Engineer: Which surface does the binder cover? The target is a DUF2283 domain-containing protein from a Candidatus Pacearchaeota archaeon, possibly just one domain, and the binder is a nanobody.

Target sequence: MIKNETFMYDKDLDRLMIFNKLKADEKVYGSVNILNLTLDITTKNRIANIEIRDISEYLKSIDKDPTILNNMNSAKISIVQVRGGFLIQIVLAGLNKIEKIPYTIPTEEKILITA

Starting nanobody: QVQLQESGGGLVQPGGSLRLSCIASGRTDITAVMGWFRQVPGKERTFVSGIRIFSGSTYYVNSVKGRFTISRDRAKNTVYLQMNSLKPEDTAVYYCAAYAYGGEDEYWGQGTQVTVSS

Predicted complex (target, then binder):
Amino acid sequence: MIKNETFMYDKDLDRLMIFNKLKADEKVYGSVNILNLTLDITTKNRIANIEIRDISEYLKSIDKDPTILNNMNSAKISIVQVRGGFLIQIVLAGLNKIEKIPYTIPTEEKILITA
Amino acid sequence: QVQLQESGGGLVQPGGSLRLSCIASGRTDITAVMGWFRQVPGKERTFVSGIRIFSGSTYYVNSVKGRFTISRDRAKNTVYLQMNSLKPEDTAVYYCAAYAYGGEDEYWGQGTQVTVSS
């Protein structure tokens, strides 16, 4: 599991980006768009950048506190390979608060994805 | 390094149209997002529009939605901004920007003047 704490929240667009730098000889070859999430997949089976659109509205819709977006000091992802896809959990942390946003990504089997 | 070259600015009447182009060269394979910012003298650059290069997803500031269209041609390493229904408040220097994966490296063009005046 790779931890990535580099992120940006754009309040005007209501968009959270979680950044992941490409490694040497690594290229993006695919993209996944599911619900309000878009991510790029690399030739090393990693997730490069994650974009989450309408995130304050999405947090409300799953009964999470959108005010965490105003005071974040950490945005991380974790990935678990499951049958038929993988589970991404976006973990937002700010002063005295943690919110977790799960996404299940369906794929064909035998794809191993790391962050 | 990524180098950016803008073109397409000019003088146009209110209600008119312009198409800006931005050609990227160098390490274009590391570029995650390209887009346009604009700057009025004495103010900071402000976001106009962006496009995620691989997926094609687009973003717009509210004041240009429905009037401006960003697009890209990956084979030519070029991003376009079609500006329709131009207003005097769109007058600015327009800068192309590119952002590498990882969020730290940003690259800028030299800017192109857009003037909307009757």

Analyst: Mostly strands and adjoining loops, where nonpolar side chains mix with charged ones. Numbering each chain sequentially, binder R52, F54 and Y59 in CDR2 meet the target around D40, V28 and E51, respectively. Y101 in CDR3 also reaches D40, and framework F47 rests against target L13. All structures and effects on binding here are computed, not measured.

Engineer: What do R52T and F54R do in CDR2?

Analyst: They are predicted to weaken binding. R52 forms a salt bridge with target D40, and F54 lies along target V28 to S31. The variant cannot be placed reliably, but threonine cannot make that salt bridge, and arginine may be a poor substitute for the ring. The starting design remains the parent.

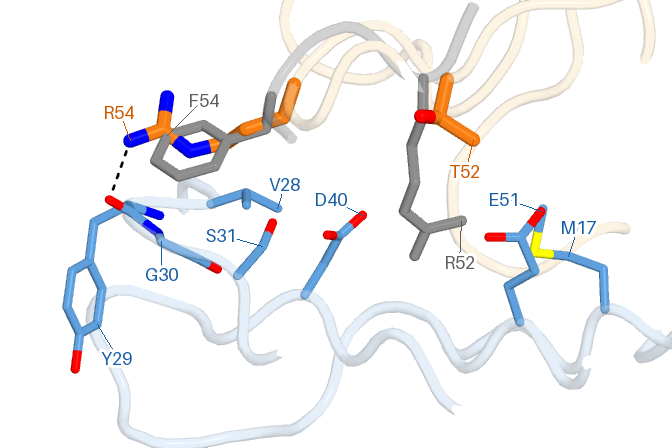
R52T and F54R near target V28, D40 and E51, with old side chains gray, new ones orange and target residues blue. Only one of the repeated predictions is pictured each time, with dashes for its possible hydrogen bonds; the text follows the consensus of the predictions, so the two can differ.

Engineer: What about D29N in CDR1, with Y59F and Y101S?

Analyst: Predicted binding diminishes sharply, and the pose is uncertain. Binder D29 only grazes target L22. Y59F removes the hydroxyl that hydrogen-bonds to target E51, while Y101S removes a ring that contacts target L22, V28, A48 and N49 and hydrogen-bonds to D40. The tyrosines are the likelier losses, though neither is isolated.

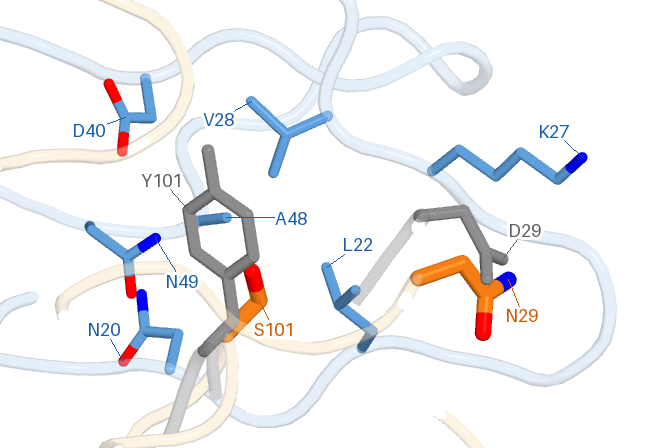
Y101S and D29N near target L22, V28 and D40.

Engineer: And S55H in CDR2 with Y101W?

Analyst: This pair is predicted to weaken binding greatly. No trustworthy pose emerges. Tryptophan is bulkier than tyrosine and lacks its hydroxyl for target D40, while histidine might crowd target S31 and T38, which S55 touches lightly.

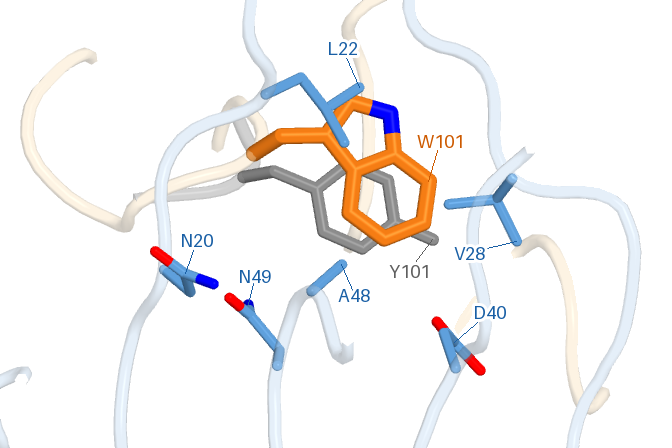
Y101W laid onto the parent's pose, near target L22, V28 and D40.

Engineer: Suppose Y101W comes with F54M instead?

Analyst: That is also predicted to diminish binding, though less severely. Placement is again unreliable. Methionine keeps position 54 nonpolar but gives up the flat ring along target V28 to S31. Both designs with W101 fall behind, suggesting that aromatic character alone is insufficient there, although each carries another substitution.

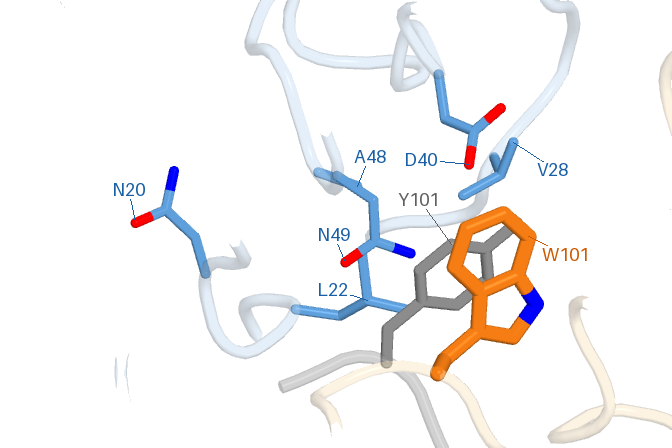
Y101W beside target V28, D40 and N49.

Engineer: How do R52Y, F54V and G102W fare?

Analyst: They are predicted to weaken binding considerably. Without a dependable pose, I can only infer the causes. Position 52 loses its charge opposite target D40, position 54 shrinks, and CDR3 gains a large ring where glycine skims target F19, N20, K21 and N49.

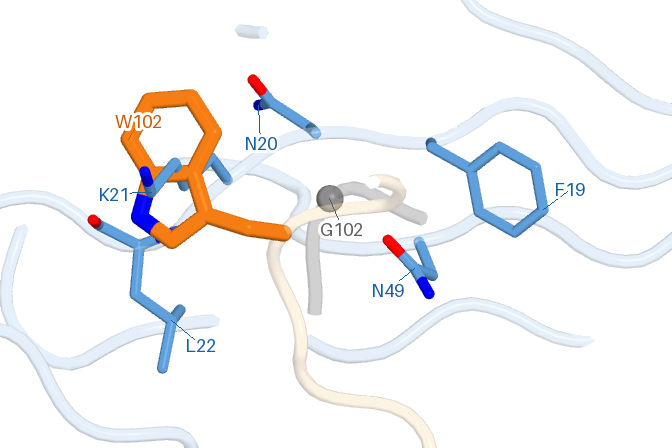
G102W overlaid on the parent's pose, near target F19, K21 and N49.

Engineer: What does F54H do alone?

Analyst: It is predicted to diminish binding. The smaller, more polar ring may cover target V28 to S31 less well in this parent, but the pose is too uncertain to tell.

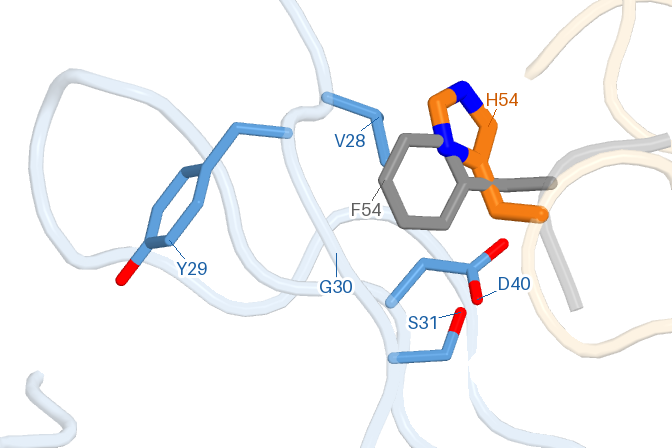
F54H beside target V28, Y29, G30 and S31.

Engineer: What about A32L in CDR1?

Analyst: It is predicted to strengthen binding. Alanine hardly reaches target N49, whereas leucine settles against it, probably filling spare room. This design becomes the parent.

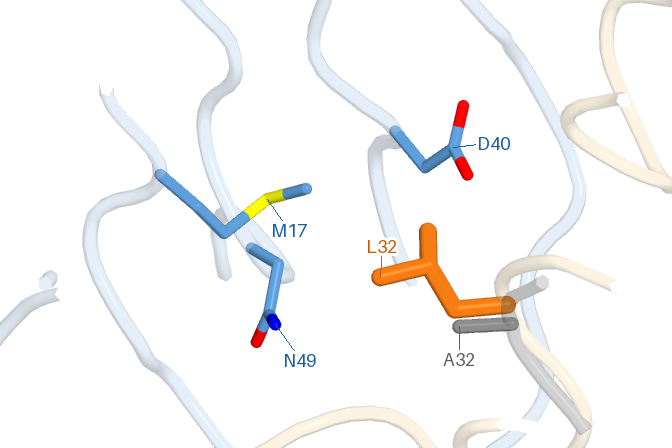
A32L near target M17, D40 and N49.

Engineer: From there, what happens with L32D, R52S and F54R?

Analyst: Binding is predicted to weaken greatly. In the parent, L32 rests against target N49, F54 covers the V28 stretch, and R52 forms salt bridges with both D40 and E51. The variant has no reliable pose, but removing a positive charge and adding a negative one near those acids is plausibly costly.

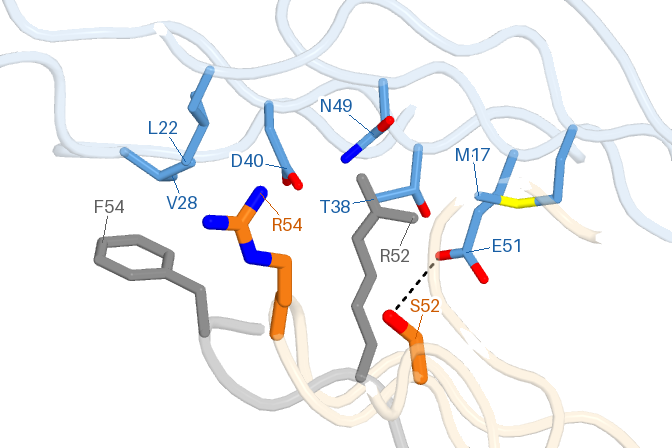
R52S and F54R near target V28, D40 and E51.

Engineer: And L32G with R52T and F54R?

Analyst: Again, the substitutions are predicted to diminish binding sharply. The pose is unresolved. Glycine gives up leucine's contact with target N49, on top of the lost salt bridges and ring. An arginine at 54 apparently does not compensate for the one removed from 52.

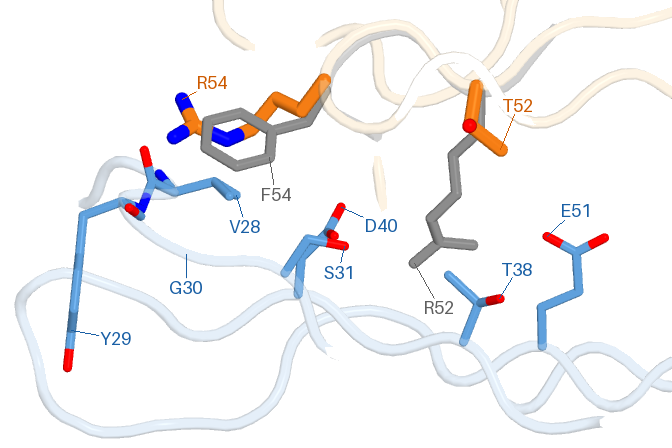
R52T and F54R laid onto the parent's pose, near target V28, D40 and E51.

Engineer: What do G102V and G103E do in CDR3?

Analyst: Together they are predicted to weaken binding. V102 brushes target K21 and L22 in place of F19 to K21, and E103 loses glycine's light contact with target K3 and F19. Binder Y99 gains contact with F19, but the loop may need its glycines to lie close to the surface.

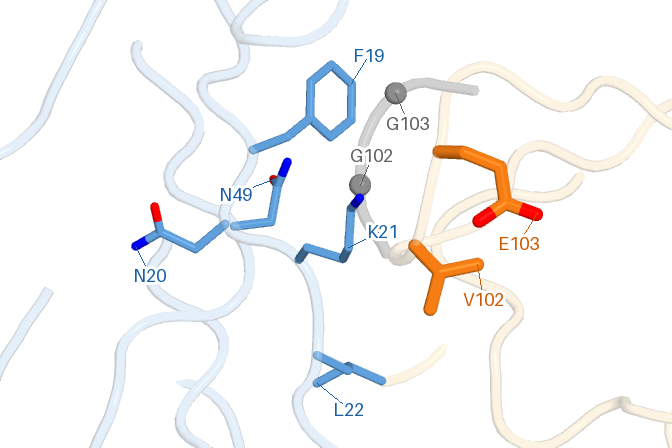
G102V and G103E near target F19, K21 and L22.

Engineer: How about V33I in CDR1?

Analyst: Predicted binding is essentially unchanged. Valine has no consistent target contact, and the longer isoleucine reaches target M17, but that seems insufficient by itself. The A32L design stays the parent.

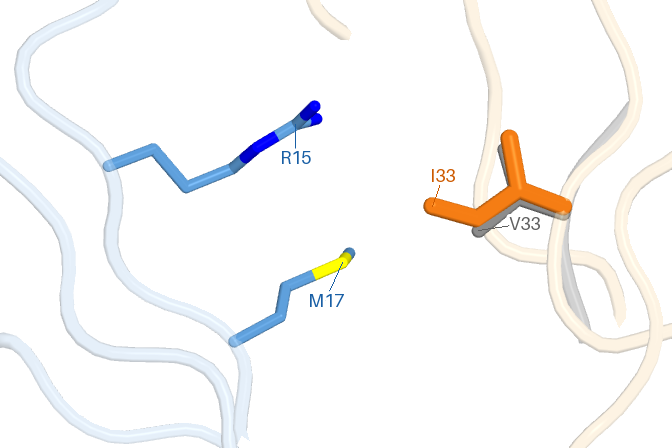
V33I beside target R15 and M17.

Engineer: And V33I together with A100G in CDR3?

Analyst: The pair is predicted to boost binding. I33 again meets target M17, and G100 grazes target F19, where alanine has no lasting contact. Since V33I alone is neutral, A100G appears to make the difference, at least alongside I33, perhaps by letting the loop settle closer. Both carry forward.

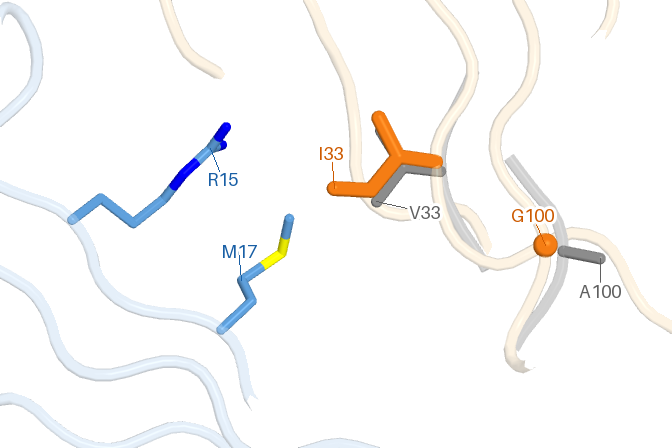
V33I and A100G, with target R15 and M17.

Engineer: What does L32I do to that parent?

Analyst: It is predicted to diminish binding. Both side chains lie against target F19 and N49, so the contacts do not explain the drop. Isoleucine branches closer to the backbone and may fit less comfortably.

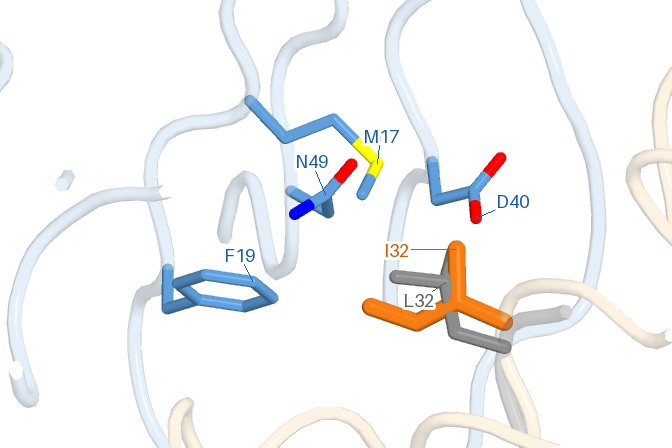
L32I near target M17, F19 and N49.

Engineer: What about I30L and I33Y in CDR1, with F54H?

Analyst: This combination is predicted to strengthen binding. Y33 keeps the contact with target M17 and also lies against and hydrogen-bonds to target R15. L30 only brushes target L22 and E26, where I30 sits firmly against L22, and H54 keeps V28 but loses target Y29 and G30.

Tyrosine is the plausible source of the gain, since its ring and hydroxyl suit arginine's long, polar side chain, but no design isolates it. F54H alone is unfavorable in the starting design, so it may simply be tolerated here. All three enter the parent.

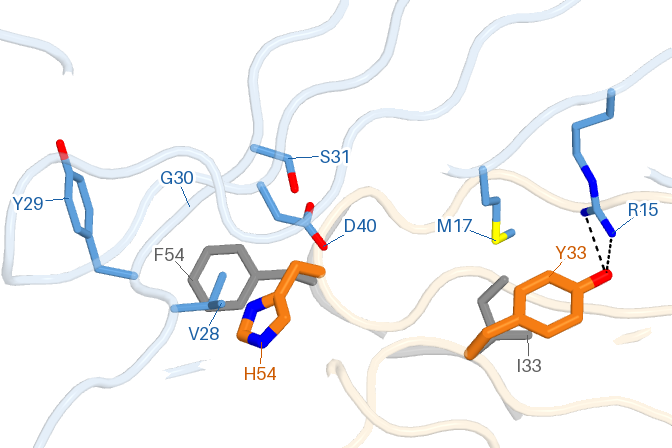
I33Y and F54H near target R15, M17 and V28.

Engineer: How do R52H, S55L and Y101V fare?

Analyst: They are predicted to weaken binding severely. No credible pose is available. Histidine is shorter than arginine and mostly neutral, so it probably cannot bridge target D40 and E51. Valine lacks the ring and hydroxyl of Y101, and leucine might disturb the backbone hydrogen bond between S55 and target S31.

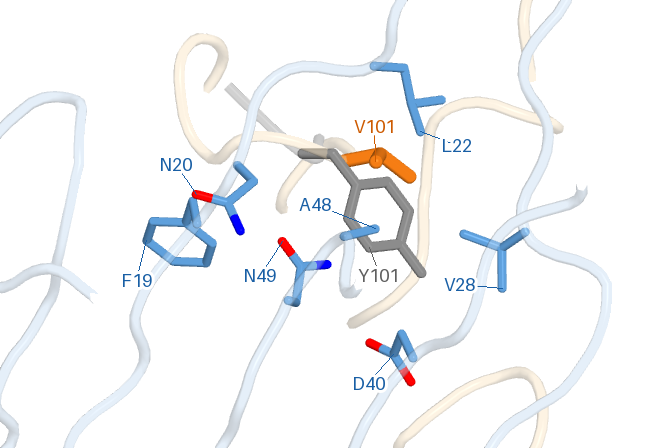
Y101V near target L22, V28, D40 and N49.

Engineer: What about G102L alone?

Analyst: That substitution is predicted to diminish binding. Leucine presses against target K21, but glycine's light touch on F19 goes, and binder Y33 loses target M17. Added bulk here may shift the neighboring loops.

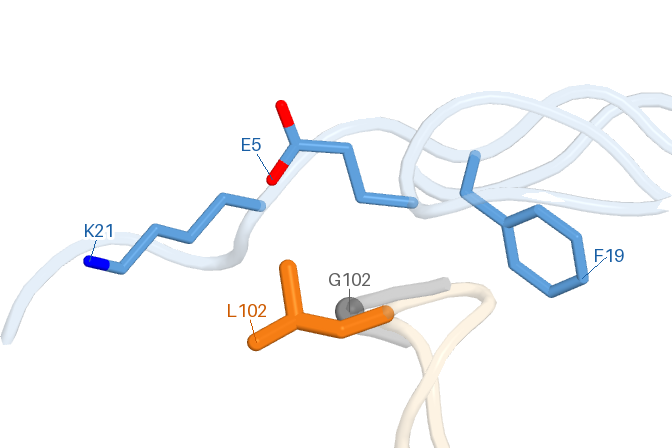
G102L beside target E5, F19 and K21.

Engineer: And G103P?

Analyst: Binding is predicted to weaken. G103 makes a backbone-to-backbone hydrogen bond with target E5, whereas proline only grazes that residue. Proline has no amide hydrogen and restricts the backbone, and either could explain the loss. Binder Y33 also loses target M17, and Y99 loses M8.

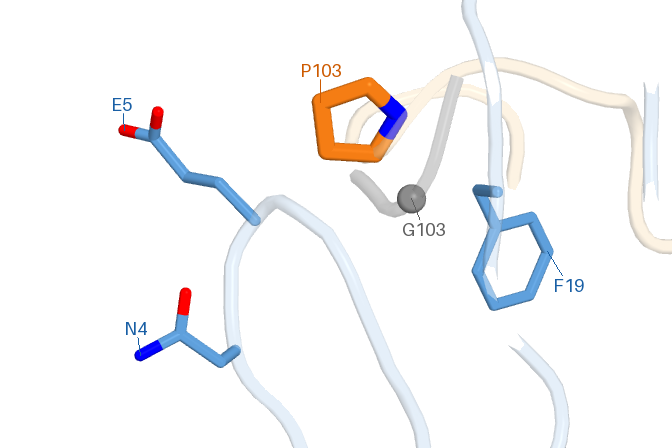
G103P near target N4, E5 and F19.

Engineer: Which design is best overall?

Analyst: The one carrying I30L, A32L, V33Y, F54H and A100G relative to the start. It is predicted to bind far more strongly, and its modelled interface is confident.

Final nanobody: QVQLQESGGGLVQPGGSLRLSCIASGRTDLTLYMGWFRQVPGKERTFVSGIRIHSGSTYYVNSVKGRFTISRDRAKNTVYLQMNSLKPEDTAVYYCAAYGYGGEDEYWGQGTQVTVSS

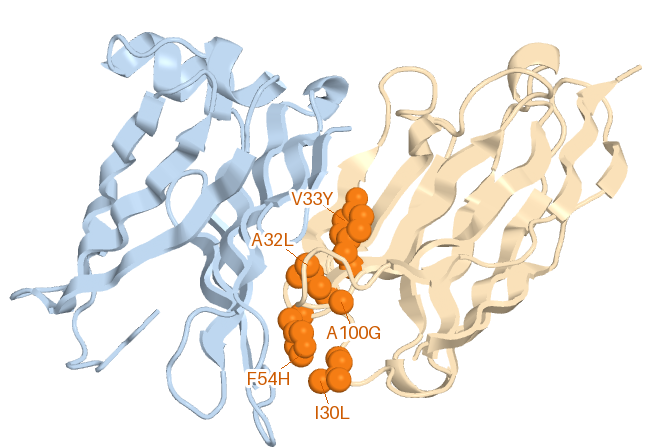
The final complex, with the target pale blue, the binder pale orange and side chains that differ from the start as orange spheres.

Engineer: So what does this target want from a binder?

Analyst: The predictions favor a long, positive side chain at binder position 52 for target D40 and E51, with tyrosines at 101 and 59 hydrogen-bonding to those acids and covering the surface nearby. Every design replacing one of these falls behind, though always with other substitutions present.

In CDR1, they favor leucine at 32 against target F19 and N49, and probably tyrosine at 33 against R15 and M17. A ring at 54 covers target V28, with histidine acceptable in the final combination. In CDR3, glycines at 100, 102 and 103 seem to let the loop lie close.

Around this core, binder F47 meets target L13, S55 hydrogen-bonds through backbone to S31, Y99 meets M8, and E106 pairs with K3. Binder E104 sits near the like charge of target E5, and no design tests changing it.

The predictions argue against removing the charge at 52, replacing Y101 even with tryptophan, swapping L32 for isoleucine, adding bulk at 102 or putting proline at 103.